# Shaping a nanobody interface against an ABM domain-containing protein

The site on this ABM domain-containing protein from Actinomycetota posed a mixed chemical problem: a binder had to cover nonpolar side chains spread over helices, strands and a loop, while accommodating acidic residues and exposed backbone among them. All structures and binding effects described here were computed, and none was measured.

Target sequence: MLIVTARVRLQTGKSQEFLEAVRVMKPQVMNDPGAIEYSLHRSADEPDMFLFYERYETNEAFDYHLSTAHFKVLAGQIDPLMAVPGEIGMWVEELL

Starting nanobody: DVQLVESGGGLVQPGGSLRLSCAASGRFFHLSTMGWFRQAPGKAREFVVAINGLGNTNDAVSLEGRFTISRDNAKNTVYLQINSLRPEDTAVYYCASRLGLWGIRFVPPKYFDYWGQGTLVTVSS

Predicted structure:
Amino acid sequence: MLIVTARVRLQTGKSQEFLEAVRVMKPQVMNDPGAIEYSLHRSADEPDMFLFYERYETNEAFDYHLSTAHFKVLAGQIDPLMAVPGEIGMWVEELL
Amino acid sequence: DVQLVESGGGLVQPGGSLRLSCAASGRFFHLSTMGWFRQAPGKAREFVVAINGLGNTNDAVSLEGRFTISRDNAKNTVYLQINSLRPEDTAVYYCASRLGLWGIRFVPPKYFDYWGQGTLVTVSS
Repeated sequence: MLIVTARVRLQTGKSQEFLEAVRVMKPQVMNDPGAIEYSLHRSADEPDMFLFYERYETNEAFDYHLSTAHFKVLAGQIDPLMAVPGEIGMWVEELL
Repeated sequence: DVQLVESGGGLVQPGGSLRLSCAASGRFFHLSTMGWFRQAPGKAREFVVAINGLGNTNDAVSLEGRFTISRDNAKNTVYLQINSLRPEDTAVYYCASRLGLWGIRFVPPKYFDYWGQGTLVTVSS
């Protein structure tokens, strides 16, 4: 089980355009083989800062998601909205 | 625990061309933003060019398009093609890496988590 976090800091005033792009793409992600969870969160403290929280069965399922047309459309839509390059974290669940 | 190893540096004549390579370890190379920086003796480290995990690039305007980045995900390698070399291009060239798929507009040195040891390019005067 793979957890992916993606942090996105937008240029001022770009949040509505960003949110609309994600809204269109998110339902399509849920049809990607091995995609389990895909949620977007806004920072409680910083306007224009967002976090994707994603779960995939395998690393290969995440790679498949990145190869899809809907991901490539989203990536092209949000790239010019970003203030700095995005940050990605890769995590594996600890058994407690 | 990414390791970066630059190669391909050496002595070249003005007007010549050179291709530098940066071999990366790690299983997530295709998800990484890769950058090239350079540092001439007595000067600050300077941005040259970067490529993100989607293949989008950004290069320093002052270098007049003479520096082109590319990547080969099958070989976990990023390349720097340097054309029309000038004596002022003499520097140590560094490869840098961080996980990142998108955003290429501003790629400062502090963005990168991993750095290579550098490879020296000398352009004869």

Residues are numbered sequentially along each chain, without an antibody numbering scheme. Each mutant was made from, and compared with, the working design, meaning the best design up to that point.

## CDR3 and CDR1 along the target's loop and strand

With G103H, the binder was predicted to grip the target about as well as before. The CDR3 glycine had made a backbone hydrogen bond to target D79. Histidine instead lay against target M82, P85 and G86 and bonded to the G86 backbone, while binder R98 lost its salt bridge to target E87. Gains and losses may have cancelled, and the swap was not kept.

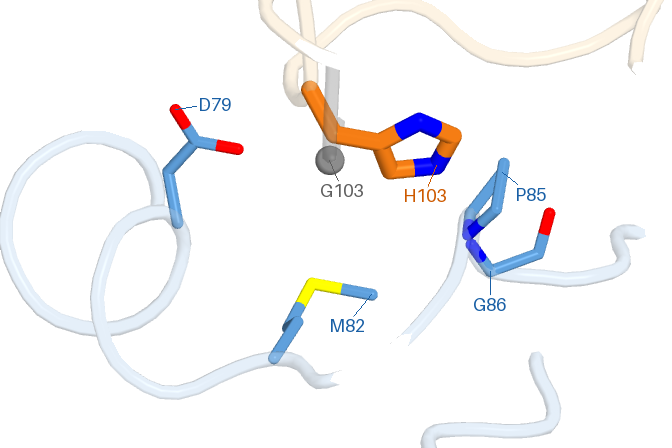
G103H, with the old residue in gray, the new in orange, and target D79, M82, P85 and G86 in blue. Each close-up shows one of several predicted models, with close polar atoms joined by dashes; a bond that most other predictions lack is treated as absent in the text.

R98N/Y111T was expected to weaken the complex and was set aside. Asparagine gave up the arginine's packing and salt bridge with target E87. Threonine still touched target P85 but lacked the tyrosine's hydrogen bond to the G86 backbone, and binder W102 also lost its bond there. Shortening both CDR3 side chains may have loosened this edge, though neither swap could be blamed alone.

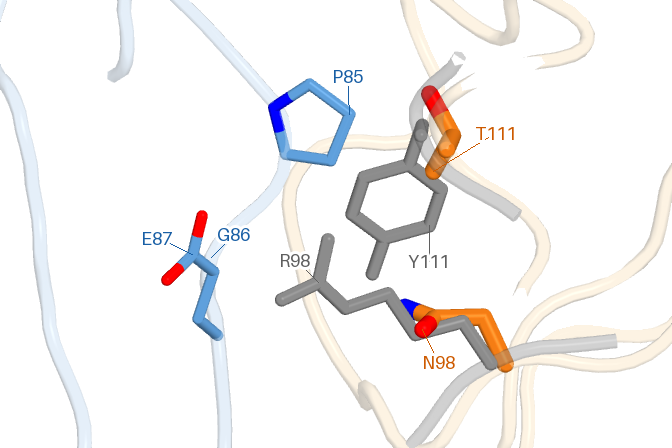
R98N/Y111T beside target P85, G86 and E87.

L31F/Y111H seemed inconsequential for predicted binding and was not retained. In CDR1, phenylalanine kept the leucine's contacts with target F62 and M90 and also reached L66 and I88. Histidine stayed on target P85 without bonding to G86. The wider nonpolar coverage brought no net benefit in this pairing.

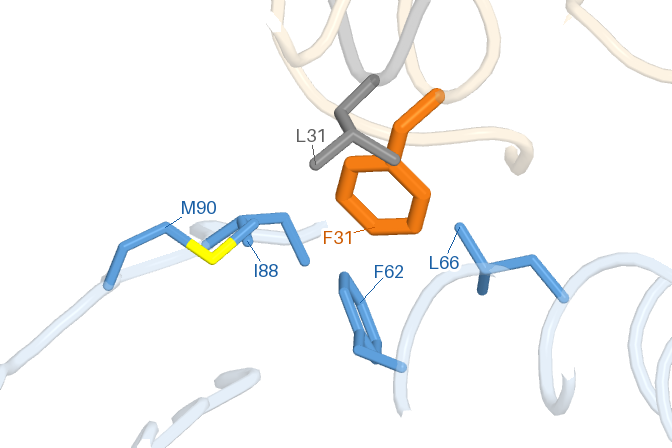
L31F with target F62, L66, I88 and M90.

With R98P, the modelled grip was far worse, and the mutant was discarded. The arginine had paired with target E87, whereas the proline mutant could not be placed reliably on the target. Because G103H had shed that salt bridge at no net cost, proline's rigid backbone and missing amide hydrogen more likely disturbed the base of CDR3.

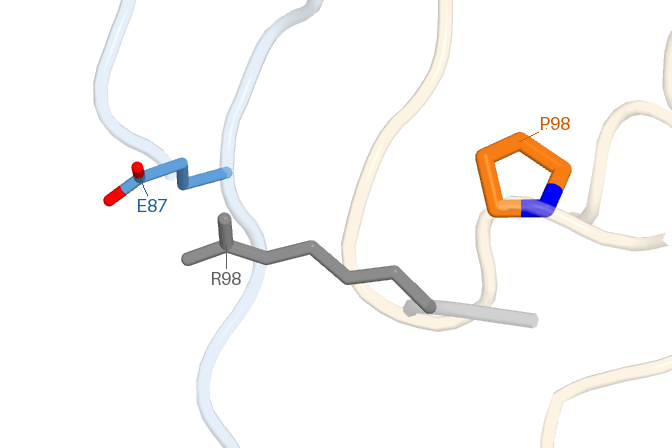
R98P shown with target E87.

Y111L was expected to leave the complex about as stable, and tyrosine was retained. Leucine preserved the contact with target P85 but could not hydrogen-bond to G86. Nonpolar cover for the proline ring therefore appeared sufficient at this position.

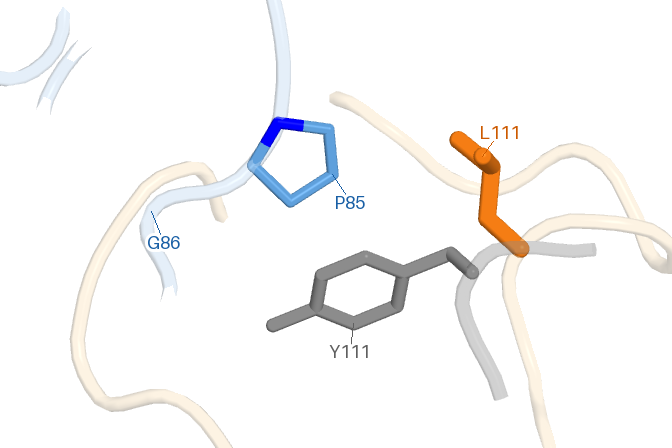
Y111L next to target P85 and G86.

## The helical face and the rim of the loop

In the working design, L54S appeared to matter little for computed binding and was not adopted. The CDR2 leucine had rested on target F71 and A75, while serine only grazed L66 and F71. Binder W102 picked up the contact with target A75, which may have compensated.

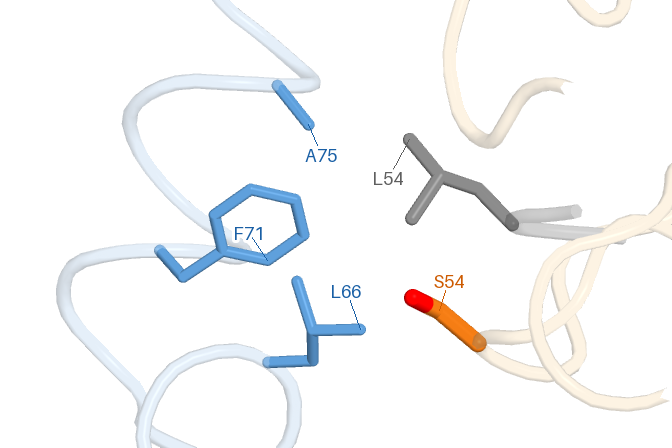
L54S near target L66, F71 and A75.

With F106V, the predicted hold on the target was about the same, so the working design stood. Both side chains only brushed target A83, V84 and P85, suggesting that the aromatic ring contributed little in this setting.

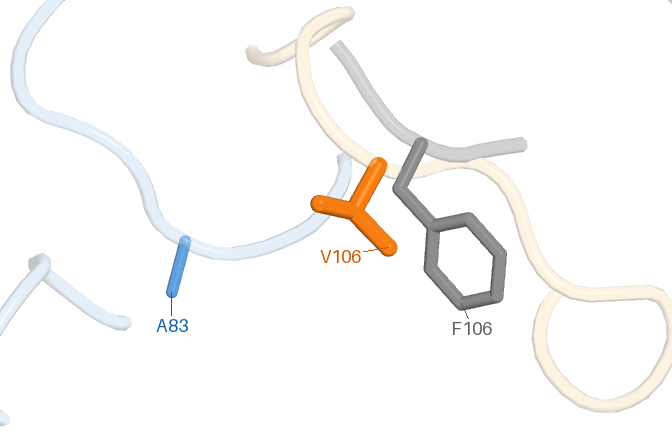
F106V beside target A83.

F106K was likewise expected to leave binding unchanged and was not kept. Lysine skimmed the same target loop, and binder N56 gained a hydrogen bond to target D79. Tolerance of a charge suggested that position 106 was fairly exposed to solvent.

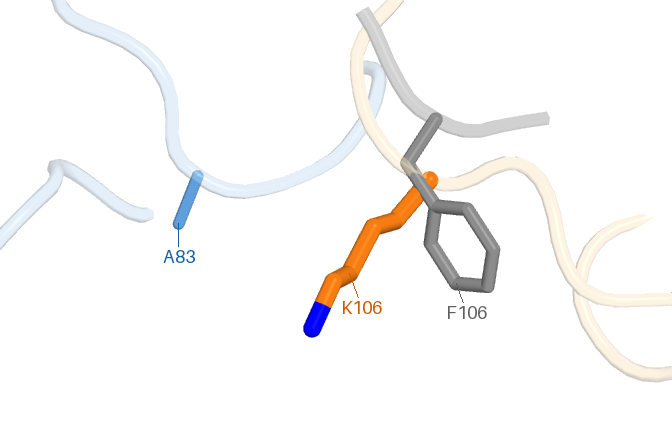
F106K beside target A83.

H30D seemed neutral for modelled binding and was passed over. The CDR1 histidine had touched and hydrogen-bonded to target D63, whereas aspartate made no lasting contact, as might be expected of two like charges. That bond appeared dispensable, although new contacts, including binder L101 on target F71, may have offset its loss.

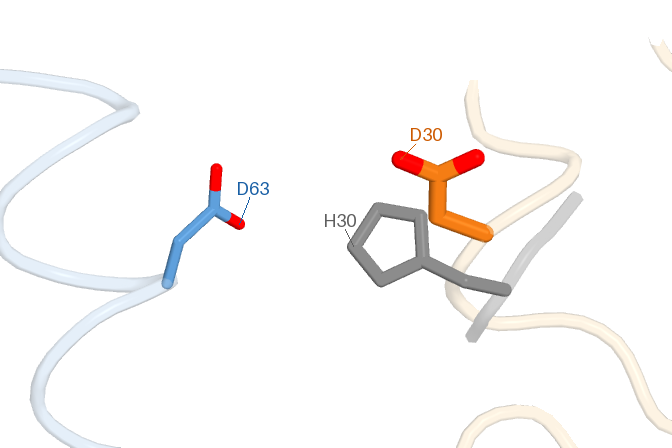
H30D shown with target D63.

With L31Q, the binder was computed to grip about equally well, and leucine stayed. Glutamine still lay against target F62 and M90 and formed a hydrogen bond to D63, while binder H30 lost its own. In effect, the target carboxylate exchanged partners.

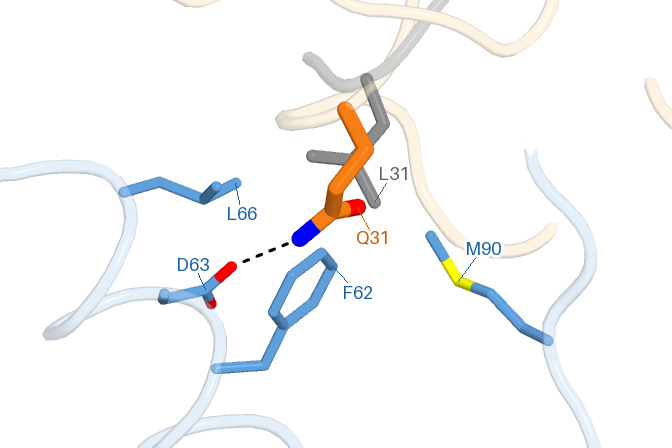
L31Q among target F62, D63, L66 and M90.

## CDR3 and its neighbors over the nonpolar center

N52L/L99W was expected to make little difference to the complex and was not carried forward. Leucine lost the asparagine's faint contact with target D79. At position 99, tryptophan kept the contact with target I88 and extended to M90, but the added surface gave the pair no advantage.

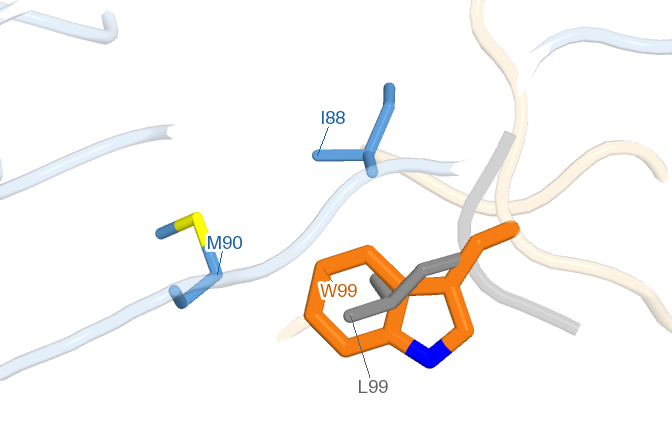
L99W with target I88 and M90.

L99Y appeared favorable to predicted binding, and this mutant became the working design. Leucine had sat against target I88, yet tyrosine only lightly touched G86 and I88. Binder R98 moved from target E87 to P85, and binder R105 and F106 engaged target M82. The same shifts had accompanied the neutral L31F/Y111H, so the contacts did not explain the gain.

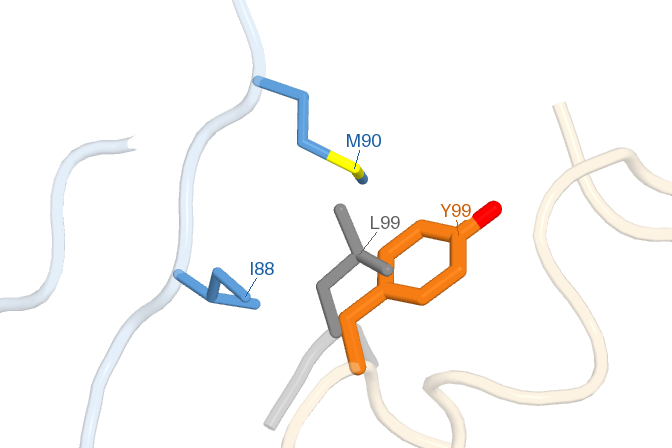
L99Y with target I88 and M90.

With W102L added, the binder was predicted to grip better, and the swap was kept. Tryptophan had contacted target F71, I78 and M82. Leucine retained the latter two and exchanged F71 for A75, while binder R105 gained a hydrogen bond to the backbone of target D79. The smaller, branched side chain may have fitted this nonpolar patch more easily and let CDR3 settle against the helix.

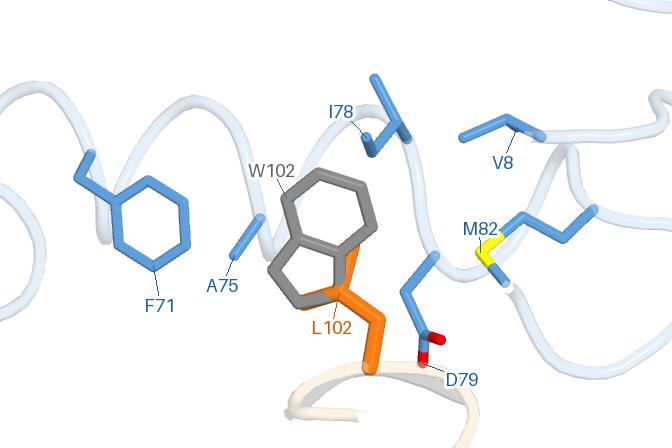
W102L amid target V8, F71, A75, I78, D79 and M82.

## The flanks at target M90 and D79

F28L was expected to leave the strength of the complex unchanged and was not taken up. Leucine met target M90 as phenylalanine had, so this CDR1 contact did not seem to require an aromatic ring.

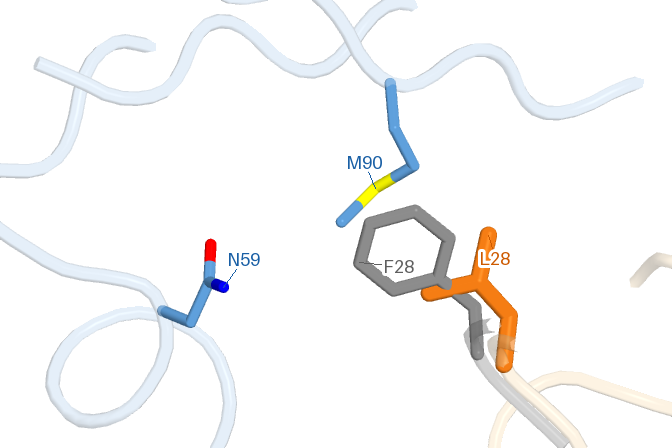
F28L near target N59 and M90.

R105S/F106I seemed to favor computed binding, and both swaps entered the working design. Arginine had touched target P80 and bonded to the backbone at D79 and M82. Serine instead hydrogen-bonded to D79 through both its backbone and its hydroxyl. Isoleucine kept the phenylalanine's contacts with target M82, V84 and P85 but left A83. Binder L102 gained a backbone-to-backbone bond with target G86, while binder G103 lost its bond to target D79. The compact pair may have allowed a closer backbone fit, but their contributions were not separated.

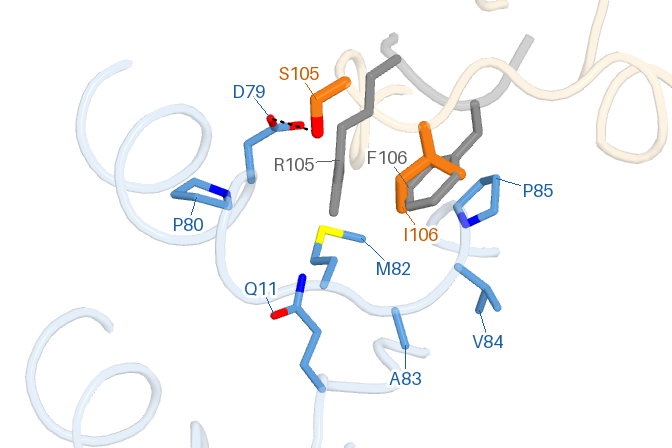
R105S/F106I with target residues including D79, P80, M82, V84 and P85.

## Around target L66

With L54I/L101P, the predicted grip was far worse, and both swaps were dropped. Position 54 moved from target L66 and F71 to K72 and A75. Position 101 left target L66 for M82 and G86, forming a backbone bond to the latter. The binder shifted as a whole, and its L102 lost target A75 and I78. Proline may have redirected CDR3, although an effect of the isoleucine could not be excluded.

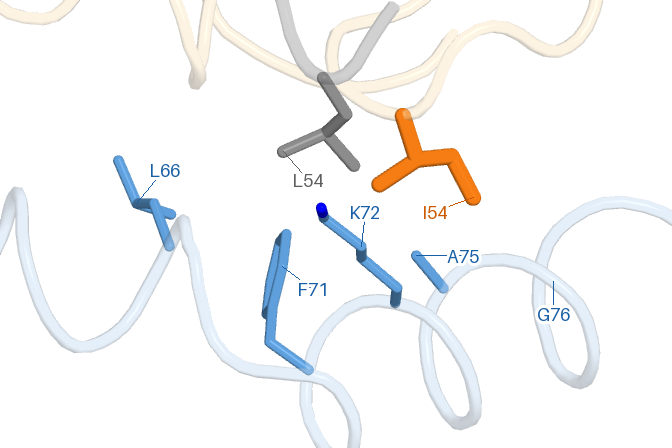
L54I with target L66, F71, K72, A75 and G76.

F28V/L101I was expected to strengthen the complex and was adopted. Valine gave up the phenylalanine's contact with target M90 and found no steady replacement, while isoleucine stayed on target L66 as leucine had. These contacts did not account for the gain, and neither swap was tested alone.

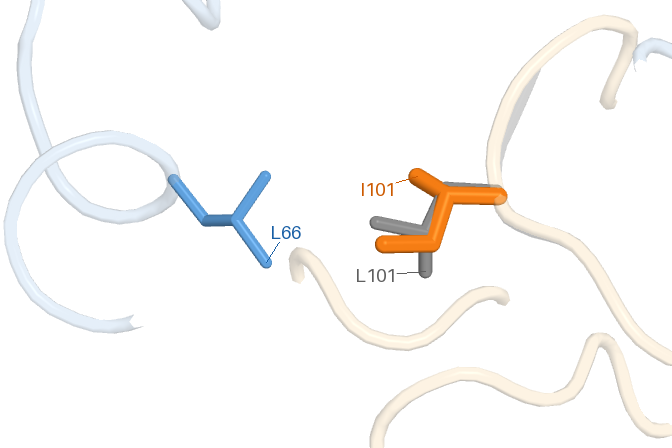
L101I against target L66.

## The interface as a whole

The best design overall carried F28V/L99Y/L101I/W102L/R105S/F106I. It was predicted to bind far better than the starting nanobody, and its interface was modelled with confidence.

Final sequence: DVQLVESGGGLVQPGGSLRLSCAASGRVFHLSTMGWFRQAPGKAREFVVAINGLGNTNDAVSLEGRFTISRDNAKNTVYLQINSLRPEDTAVYYCASRYGILGISIVPPKYFDYWGQGTLVTVSS

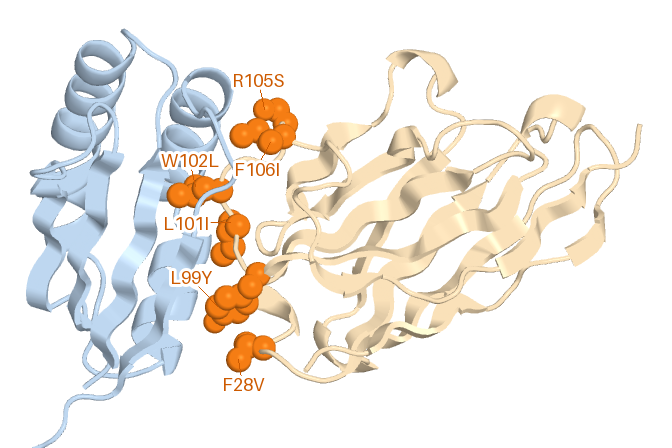
The final complex, with the target in pale blue, the binder in pale orange and the side chains that differ from the start as orange spheres.

The predictions favored an interface carried mainly by CDR3, with branched aliphatic side chains on the target's nonpolar surface: binder I101 on target L66, binder L102 on target A75, I78 and M82, and binder I106 on target M82, V84 and P85. They also favored tyrosine at binder position 99, near target I88, and, together with I106, a small hydrogen-bonding residue at 105 facing target D79. Bonds from the CDR3 backbone to target D79 and G86 completed this core.

Around it, binder L31, L54 and Y111 covered nonpolar patches but tolerated some substitution, and neither the salt bridge to target E87 nor the hydrogen bond to target D63 appeared essential. The predictions gave no general reward for extra bulk. They argued against shortening binder R98 and Y111 together, and most strongly against proline in CDR3, whether alone at 98 or at 101 alongside L54I.